Editing a minibinder against a cytochrome c domain-containing protein

One arginine on the target, a cytochrome c domain-containing protein, meets the starting binder in two ways: its side chain forms a salt bridge and its backbone a hydrogen bond. The site also includes other arginines and loops bearing valine, isoleucine and proline.

Target sequence: MAKLNPNSPRSPFPAILSLLFLSLLAGCGEQEDWSPLDGPWDPNHPDAEAILQAPAPDAPIDVEMAEAGERWYRVRGCLACHRLDDEDVVGPSLKGITLRREYDWYRAMVLRPDSMLQNDPIAQELLEIYRIPMPRQGVDDLRVRAMWEFHRQLDREAFSLEGR

Starting binder, 82 residues: MEEDYRIAREIILEIVERYRALGDEEGLFAAQTAKAFVDYYLEMGEDITIEEFLEEKREAFRHASPAVFEVLDELLERLRRS

Modelled complex:
Amino acid sequence: MAKLNPNSPRSPFPAILSLLFLSLLAGCGEQEDWSPLDGPWDPNHPDAEAILQAPAPDAPIDVEMAEAGERWYRVRGCLACHRLDDEDVVGPSLKGITLRREYDWYRAMVLRPDSMLQNDPIAQELLEIYRIPMPRQGVDDLRVRAMWEFHRQLDREAFSLEGR
Amino acid sequence: MEEDYRIAREIILEIVERYRALGDEEGLFAAQTAKAFVDYYLEMGEDITIEEFLEEKREAFRHASPAVFEVLDELLERLRRS
Repeated sequence: MAKLNPNSPRSPFPAILSLLFLSLLAGCGEQEDWSPLDGPWDPNHPDAEAILQAPAPDAPIDVEMAEAGERWYRVRGCLACHRLDDEDVVGPSLKGITLRREYDWYRAMVLRPDSMLQNDPIAQELLEIYRIPMPRQGVDDLRVRAMWEFHRQLDREAFSLEGR
Repeated sequence: MEEDYRIAREIILEIVERYRALGDEEGLFAAQTAKAFVDYYLEMGEDITIEEFLEEKREAFRHASPAVFEVLDELLERLRRS
């Protein structure tokens, strides 16, 4: 992961050597703890597609992402309506959500719930049961991806403990 | 526990009971949704006021559920007067 691509040509020879030297340093000592989880999300980051891609169901848990997902799930107030135990409050408990739904469905429901309520039969059935439409939460794709990792961690613990 | 939380909880409990007594099920669901946000405030652990939190949730529901919006609007109006 390239964190920095400075281009600073001042003269032909020193600039070329500096670029090569900076390249080697960047590749050789990636000590920086930059993480998209620590600041504003940049959808144009060169690694954005990889960061946002849902893992295979059996992929190891990214603990840092899951911890960020837990914080955002709490801070955005998802827990007020969506418990993570066996109880419902306003909406369904999301315990087991990674076993019931695909990431793309979850993502669409969080990012564009009004569209899902108009067009998706599962979302329509849930609205009939729970009565209160889920509002748009004002979160970006990274937050959704991180909250999904948090759900994966919880569901892995709750439903399957293969050598953990 | 901040004093505004205590006042907000008293107000929303009254609103819930009002809709229950009227037999207005849609109003009751909306009031119970607003109550869930008030109850959650204590678990949140963030450095915002309950007024700021409830304002954010009111705006989130403006188009999704006018019923929830109106309950939160009444709650906020009464909280500000107390």

All structures and binding changes here are computed predictions, and none has been measured. Each mutant is compared with the parent sequence, meaning the best design so far. Target residues are labelled as such, and all others belong to the binder.

Mutant 1. Problem: M44, on helix 2, makes a backbone hydrogen bond to target R74. What is the effect of M44I on binding? Solution: Unfavourable: binding is predicted to suffer, and the edit is dropped. I44 keeps the hydrogen bond, so the contacts do not explain the loss, though a beta-branched residue may suit the helix less well.

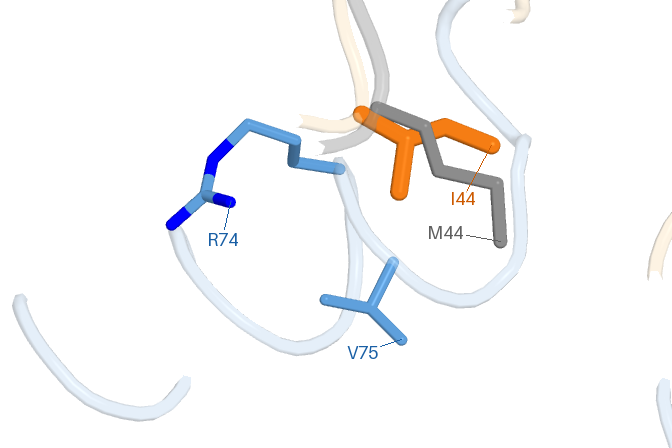
M44I beside target R74 and V75, with the old side chain gray, the new one orange and target residues blue. These views use one predicted model apiece and draw its polar contacts as dashes; some don't hold up in repeat predictions, and the text doesn't count them.

Mutant 2. Problem: T33, on helix 2, rests against target V90, while loop residue E46 forms a salt bridge with target R74 and touches target V75. Is T33I with E46D likely to strengthen binding? Solution: No, the pair is predicted to weaken it greatly, and neither edit is kept. I33 touches target V90 and I132, and S65 replaces V68 against target I132. D46 retains target V75 but loses the salt bridge. Either the shifted packing or the shorter acid could be responsible.

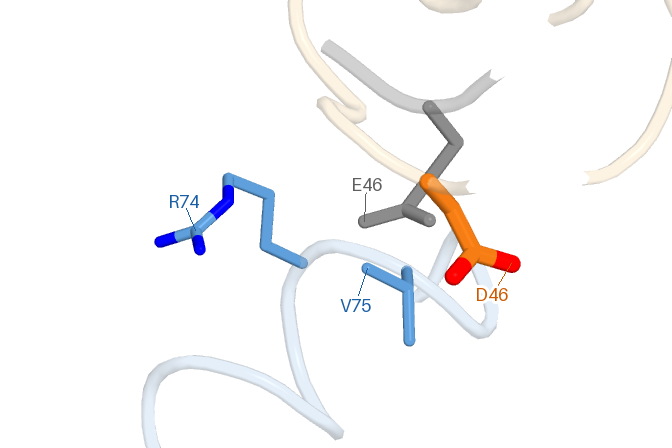
E46D beside target R74 and V75.

Mutant 3. Problem: E56, on helix 3, forms a salt bridge with target R76. Does E56A damage the interface? Solution: Yes, predicted binding suffers badly, so E56 stays. Alanine makes no lasting target contact, and the bridge from E46 to target R74 also disappears. An acid at position 56 probably helps hold the binder against this positively charged patch.

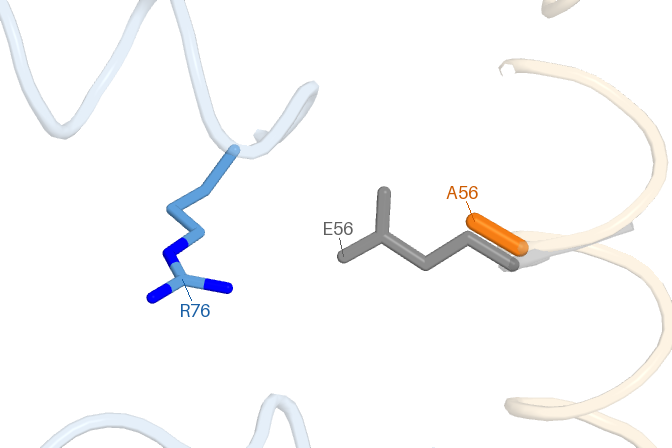
E56A beside target R76.

Mutant 4. Problem: E2, on helix 1, has no lasting contact with the target. What is E2D likely to do to binding? Solution: Next to nothing is predicted, and the parent sequence stands. D2 also stays clear of the target and carries the same charge, which probably explains the result.

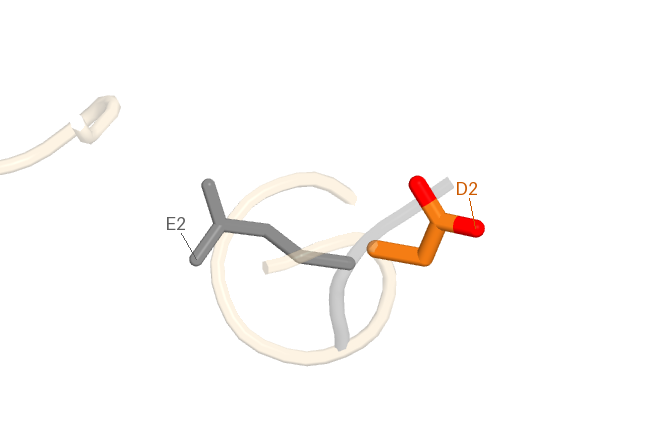
E2D, with no target residue near enough to draw.

Mutant 5. Problem: A36, on helix 2, grazes target A80, V89 and V90, and V68, on helix 4, lies against target I132. How do A36M and V68Y together affect binding? Solution: Very unfavourably: predicted binding falls steeply, and both are discarded. The mutant cannot be placed reliably on the target. Both side chains grow, so crowding is plausible at either position.

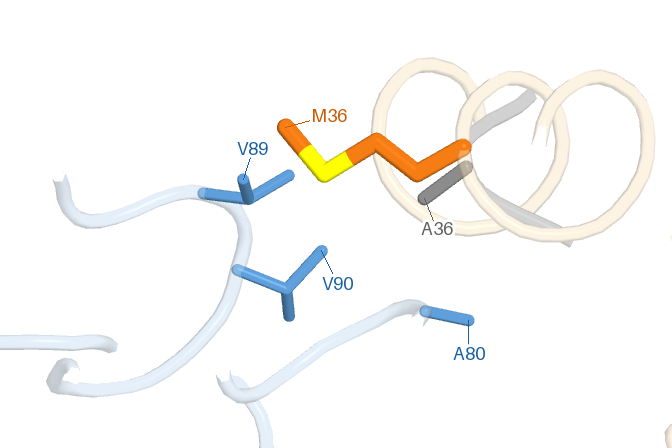
A36M laid onto the parent's pose, with target A80, V89 and V90.

Mutant 6. Problem: E25, on helix 2, only brushes target R131. Is E25P likely to strengthen binding? Solution: No, it is expected to weaken binding severely and is not kept. The binding arrangement becomes uncertain. Proline restricts the backbone and lacks an amide hydrogen, so it may disturb a helix that presents several interface residues.

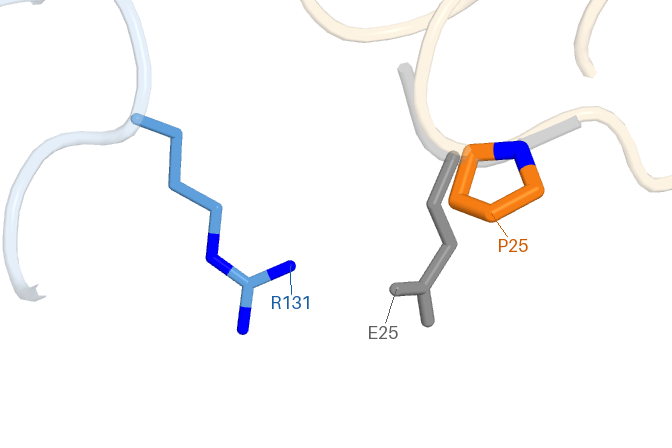
E25P beside target R131.

Mutant 7. Problem: F61, on helix 3, sits against target I132 and P135. Does F61W damage the interface? Solution: Yes, modelled binding suffers greatly, so F61 stays. W61 keeps both contacts and adds target P133, but A60 loses its contact with target P135. The larger ring may displace neighbouring packing, so an added contact need not mean a better fit.

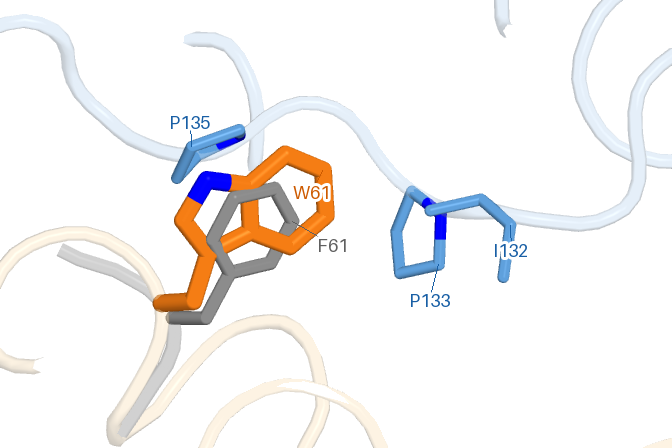
F61W beside target I132, P133 and P135.

Mutant 8. Problem: E56 pairs with target R76, and loop residue A64 rests on target P135. What are E56W and A64Y likely to do to binding? Solution: They are predicted to diminish it sharply, and both are dropped. No dependable bound structure emerges. Tryptophan cannot form the salt bridge and tyrosine may crowd the target loop, but their effects cannot be separated.

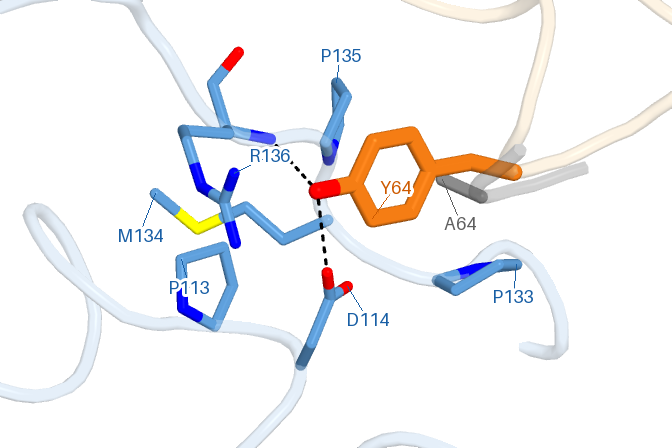
A64Y with nearby target residues, including P133, M134, P135 and R136.

Mutant 9. Problem: T33 lies against target V90. What is the effect of T33N on binding? Solution: Strongly unfavourable in the prediction, so T33 stays. The mutant's position on the target is too uncertain to assign contacts. Asparagine is more polar and lacks threonine's methyl group, which may make it a poor partner for valine.

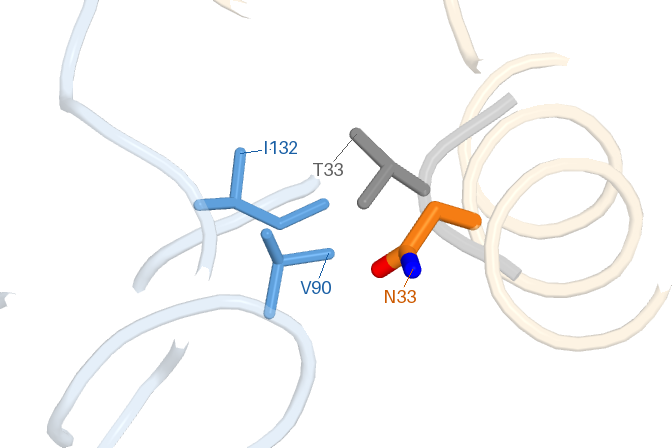
T33N beside target V90 and I132.

Mutant 10. Problem: E43, on helix 2, skims target R74 and R83, while F61 presses on target I132 and P135. Is E43Q with F61G likely to strengthen binding? Solution: No, computed binding is far weaker, and neither edit is kept. The mutant has no reliable placement. Glycine removes a hydrophobic ring and tends to loosen helices, a plausible cause, although the lost charge at position 43 may contribute.

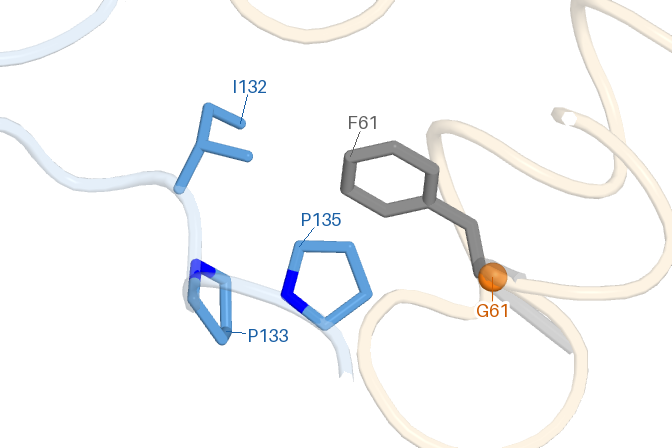
F61G laid onto the parent's pose, with target I132, P133 and P135.

Mutant 11. Problem: E43 makes only glancing contact with target R74 and R83. Does E43D damage the interface? Solution: No, binding is predicted to hold, though without a gain the parent sequence stands. D43 brushes only target R74. This peripheral position seems to tolerate a shorter acid.

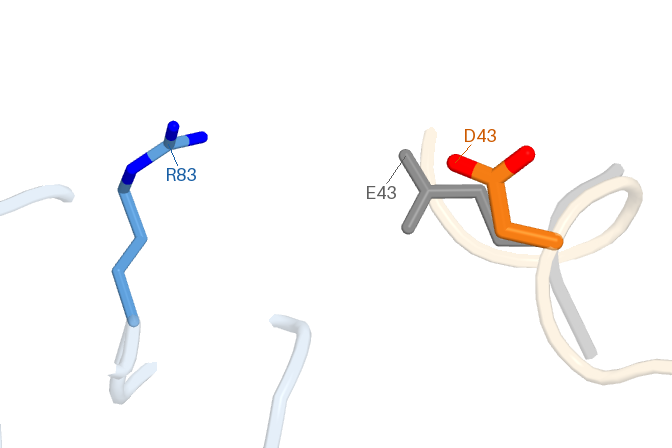
E43D beside target R83.

Mutant 12. Problem: F29, on helix 2, lies against target R131 and I132. What is F29R likely to do to binding? Solution: It is predicted to enhance it, and this mutant becomes the parent sequence. R29 keeps both contacts despite bringing a positive charge near target R131. Elsewhere, M44 now meets target V75, and F53 meets target G77. Arginine's long hydrocarbon stem may preserve the local packing while the binder settles more closely elsewhere.

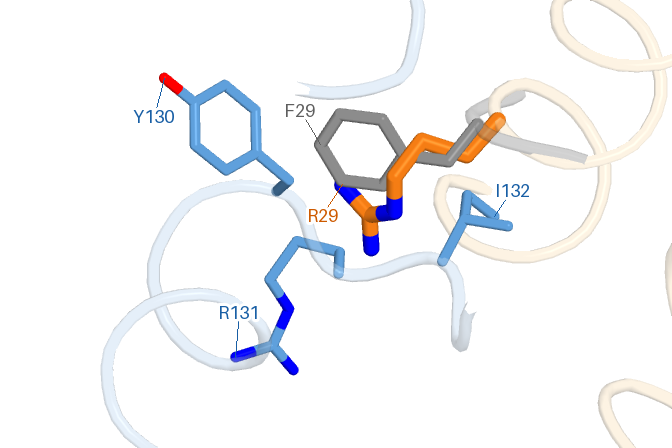
F29R beside target Y130, R131 and I132.

Mutant 13. Problem: Y40, on helix 2, hydrogen-bonds to the backbone of target R74 and lies across target R74, G77, L79 and A80. E46 bridges to target R74 and touches target V75. How do Y40S and E46A together affect binding? Solution: Favourably: predicted binding improves, and both join F29R in the parent sequence. S40 touches only target A80, and A46 just grazes target V75. The lost contacts do not explain the gain. Smaller side chains may let the helix seat better, but neither edit can be credited alone.

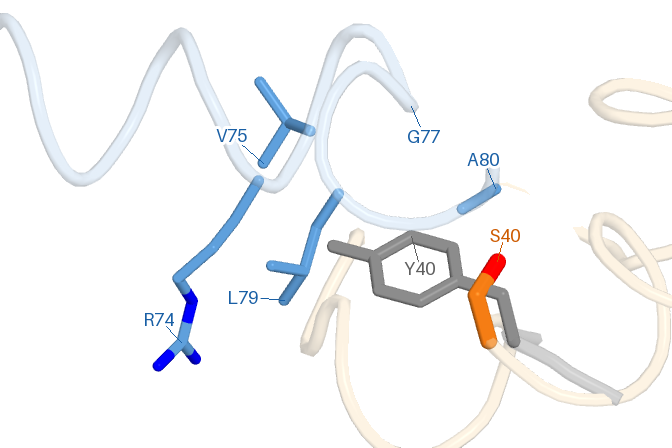
Y40S beside target R74, V75, G77, L79 and A80.

Mutant 14. Problem: Loop residues G45 and A46 lightly touch target R74 and V75, respectively. Is G45D with A46E likely to strengthen binding? Solution: No, the pair is predicted to weaken it and is dropped. Neither acid finds a lasting partner, despite the nearby target arginine. The loop may need glycine's flexibility, or the charges may be poorly placed.

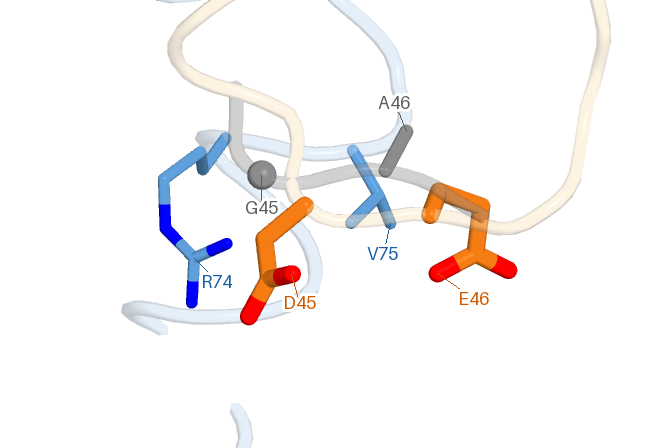
G45D and A46E beside target R74 and V75.

Mutant 15. Problem: On helix 3, F53 rests on target G77, and K57 hydrogen-bonds to the backbone of target R76, close to that residue's positive charge. Do F53Y and K57Q damage the interface? Solution: No, binding is expected to hold about level, and the parent sequence stands. Y53 still meets target G77, Q57 hydrogen-bonds to target Q137 instead, and A46 settles against target V75. The new contacts may offset the lost bond.

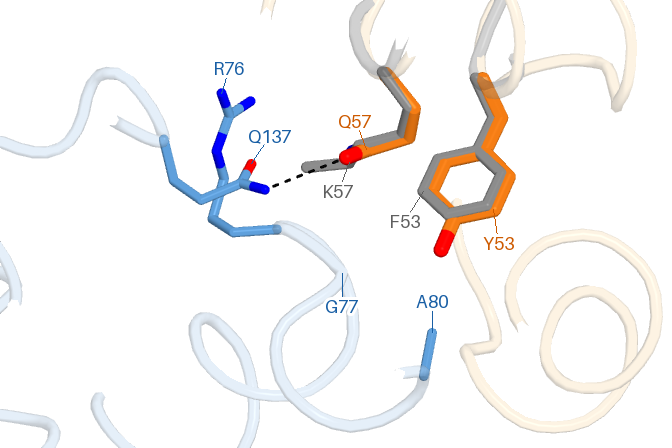
K57Q and F53Y beside target R76, G77, A80 and Q137.

Mutant 16. Problem: E51, on helix 3, has no lasting target contact, while F53 touches target G77. What are E51A and F53Y likely to do to binding? Solution: Little or nothing is predicted, and neither is carried forward. A51 stays clear of the target, and Y53 only skims target G77 and A80. Position 53 appears to have room for a hydroxyl without evident benefit from it.

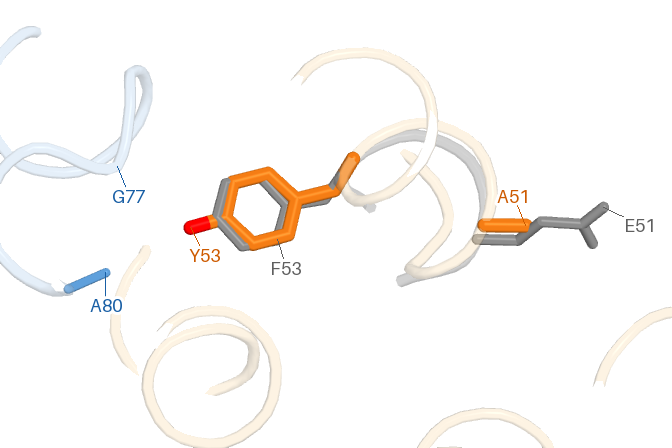
F53Y and E51A with target G77 and A80.

Mutant 17. Problem: A21, on helix 1, makes no persistent contact with the target. What is the effect of A21G on binding? Solution: Neutral: predicted binding is essentially unaltered, and the parent sequence stands. G21 also lies away from the interface, which probably explains the tolerance.

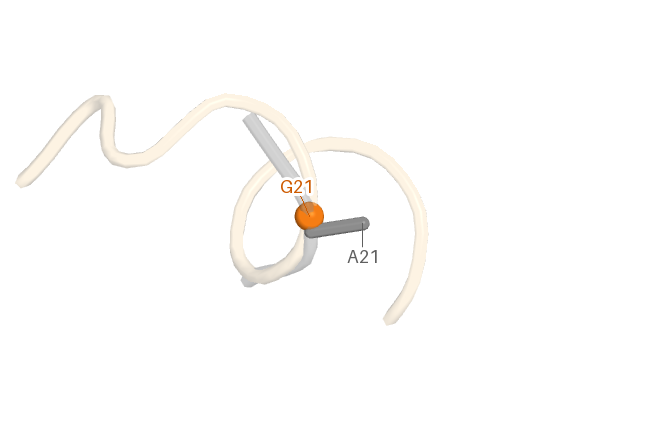
A21G, with no target residue near enough to draw.

The best design overall is mutant 13, carrying F29R, Y40S and E46A. It is predicted to bind far better than the starting binder, and its interface is modelled with confidence.

Final sequence: MEEDYRIAREIILEIVERYRALGDEEGLRAAQTAKAFVDSYLEMGADITIEEFLEEKREAFRHASPAVFEVLDELLERLRRS

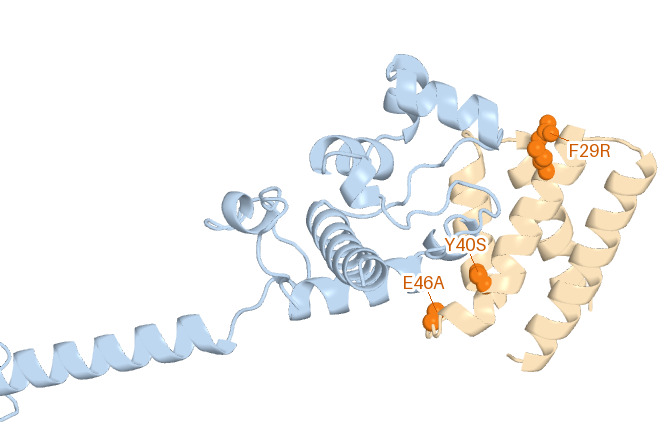
The whole final complex, with the target pale blue, the binder pale orange and side chains that differ from the start as orange spheres.

What does this target want from a binder? The predictions favour an interface carried mainly by helices 2 and 3. They favour an acid at position 56 to pair with target R76, and phenylalanine at 61, flanked by compact A60, A64 and V68, to cover target I132 and P135. Threonine at 33 suits target V90, and F37, which is never edited, lies on target A80 and C81. Arginine is preferred to phenylalanine at 29, methionine to isoleucine at 44, and small residues at 40 and 46 do well as a pair. Tyrosine at 53 with glutamine at 57 is tolerated, as is a shorter acid at 43.

The predictions argue against removing the acid at 56, enlarging the ring at 61, or placing asparagine at 33 or proline at 25. Bulky residues at 36, 64 and 68, glycine at 61, isoleucine at 33 and added acids at 45 and 46 also merit caution, though each appears only alongside another edit.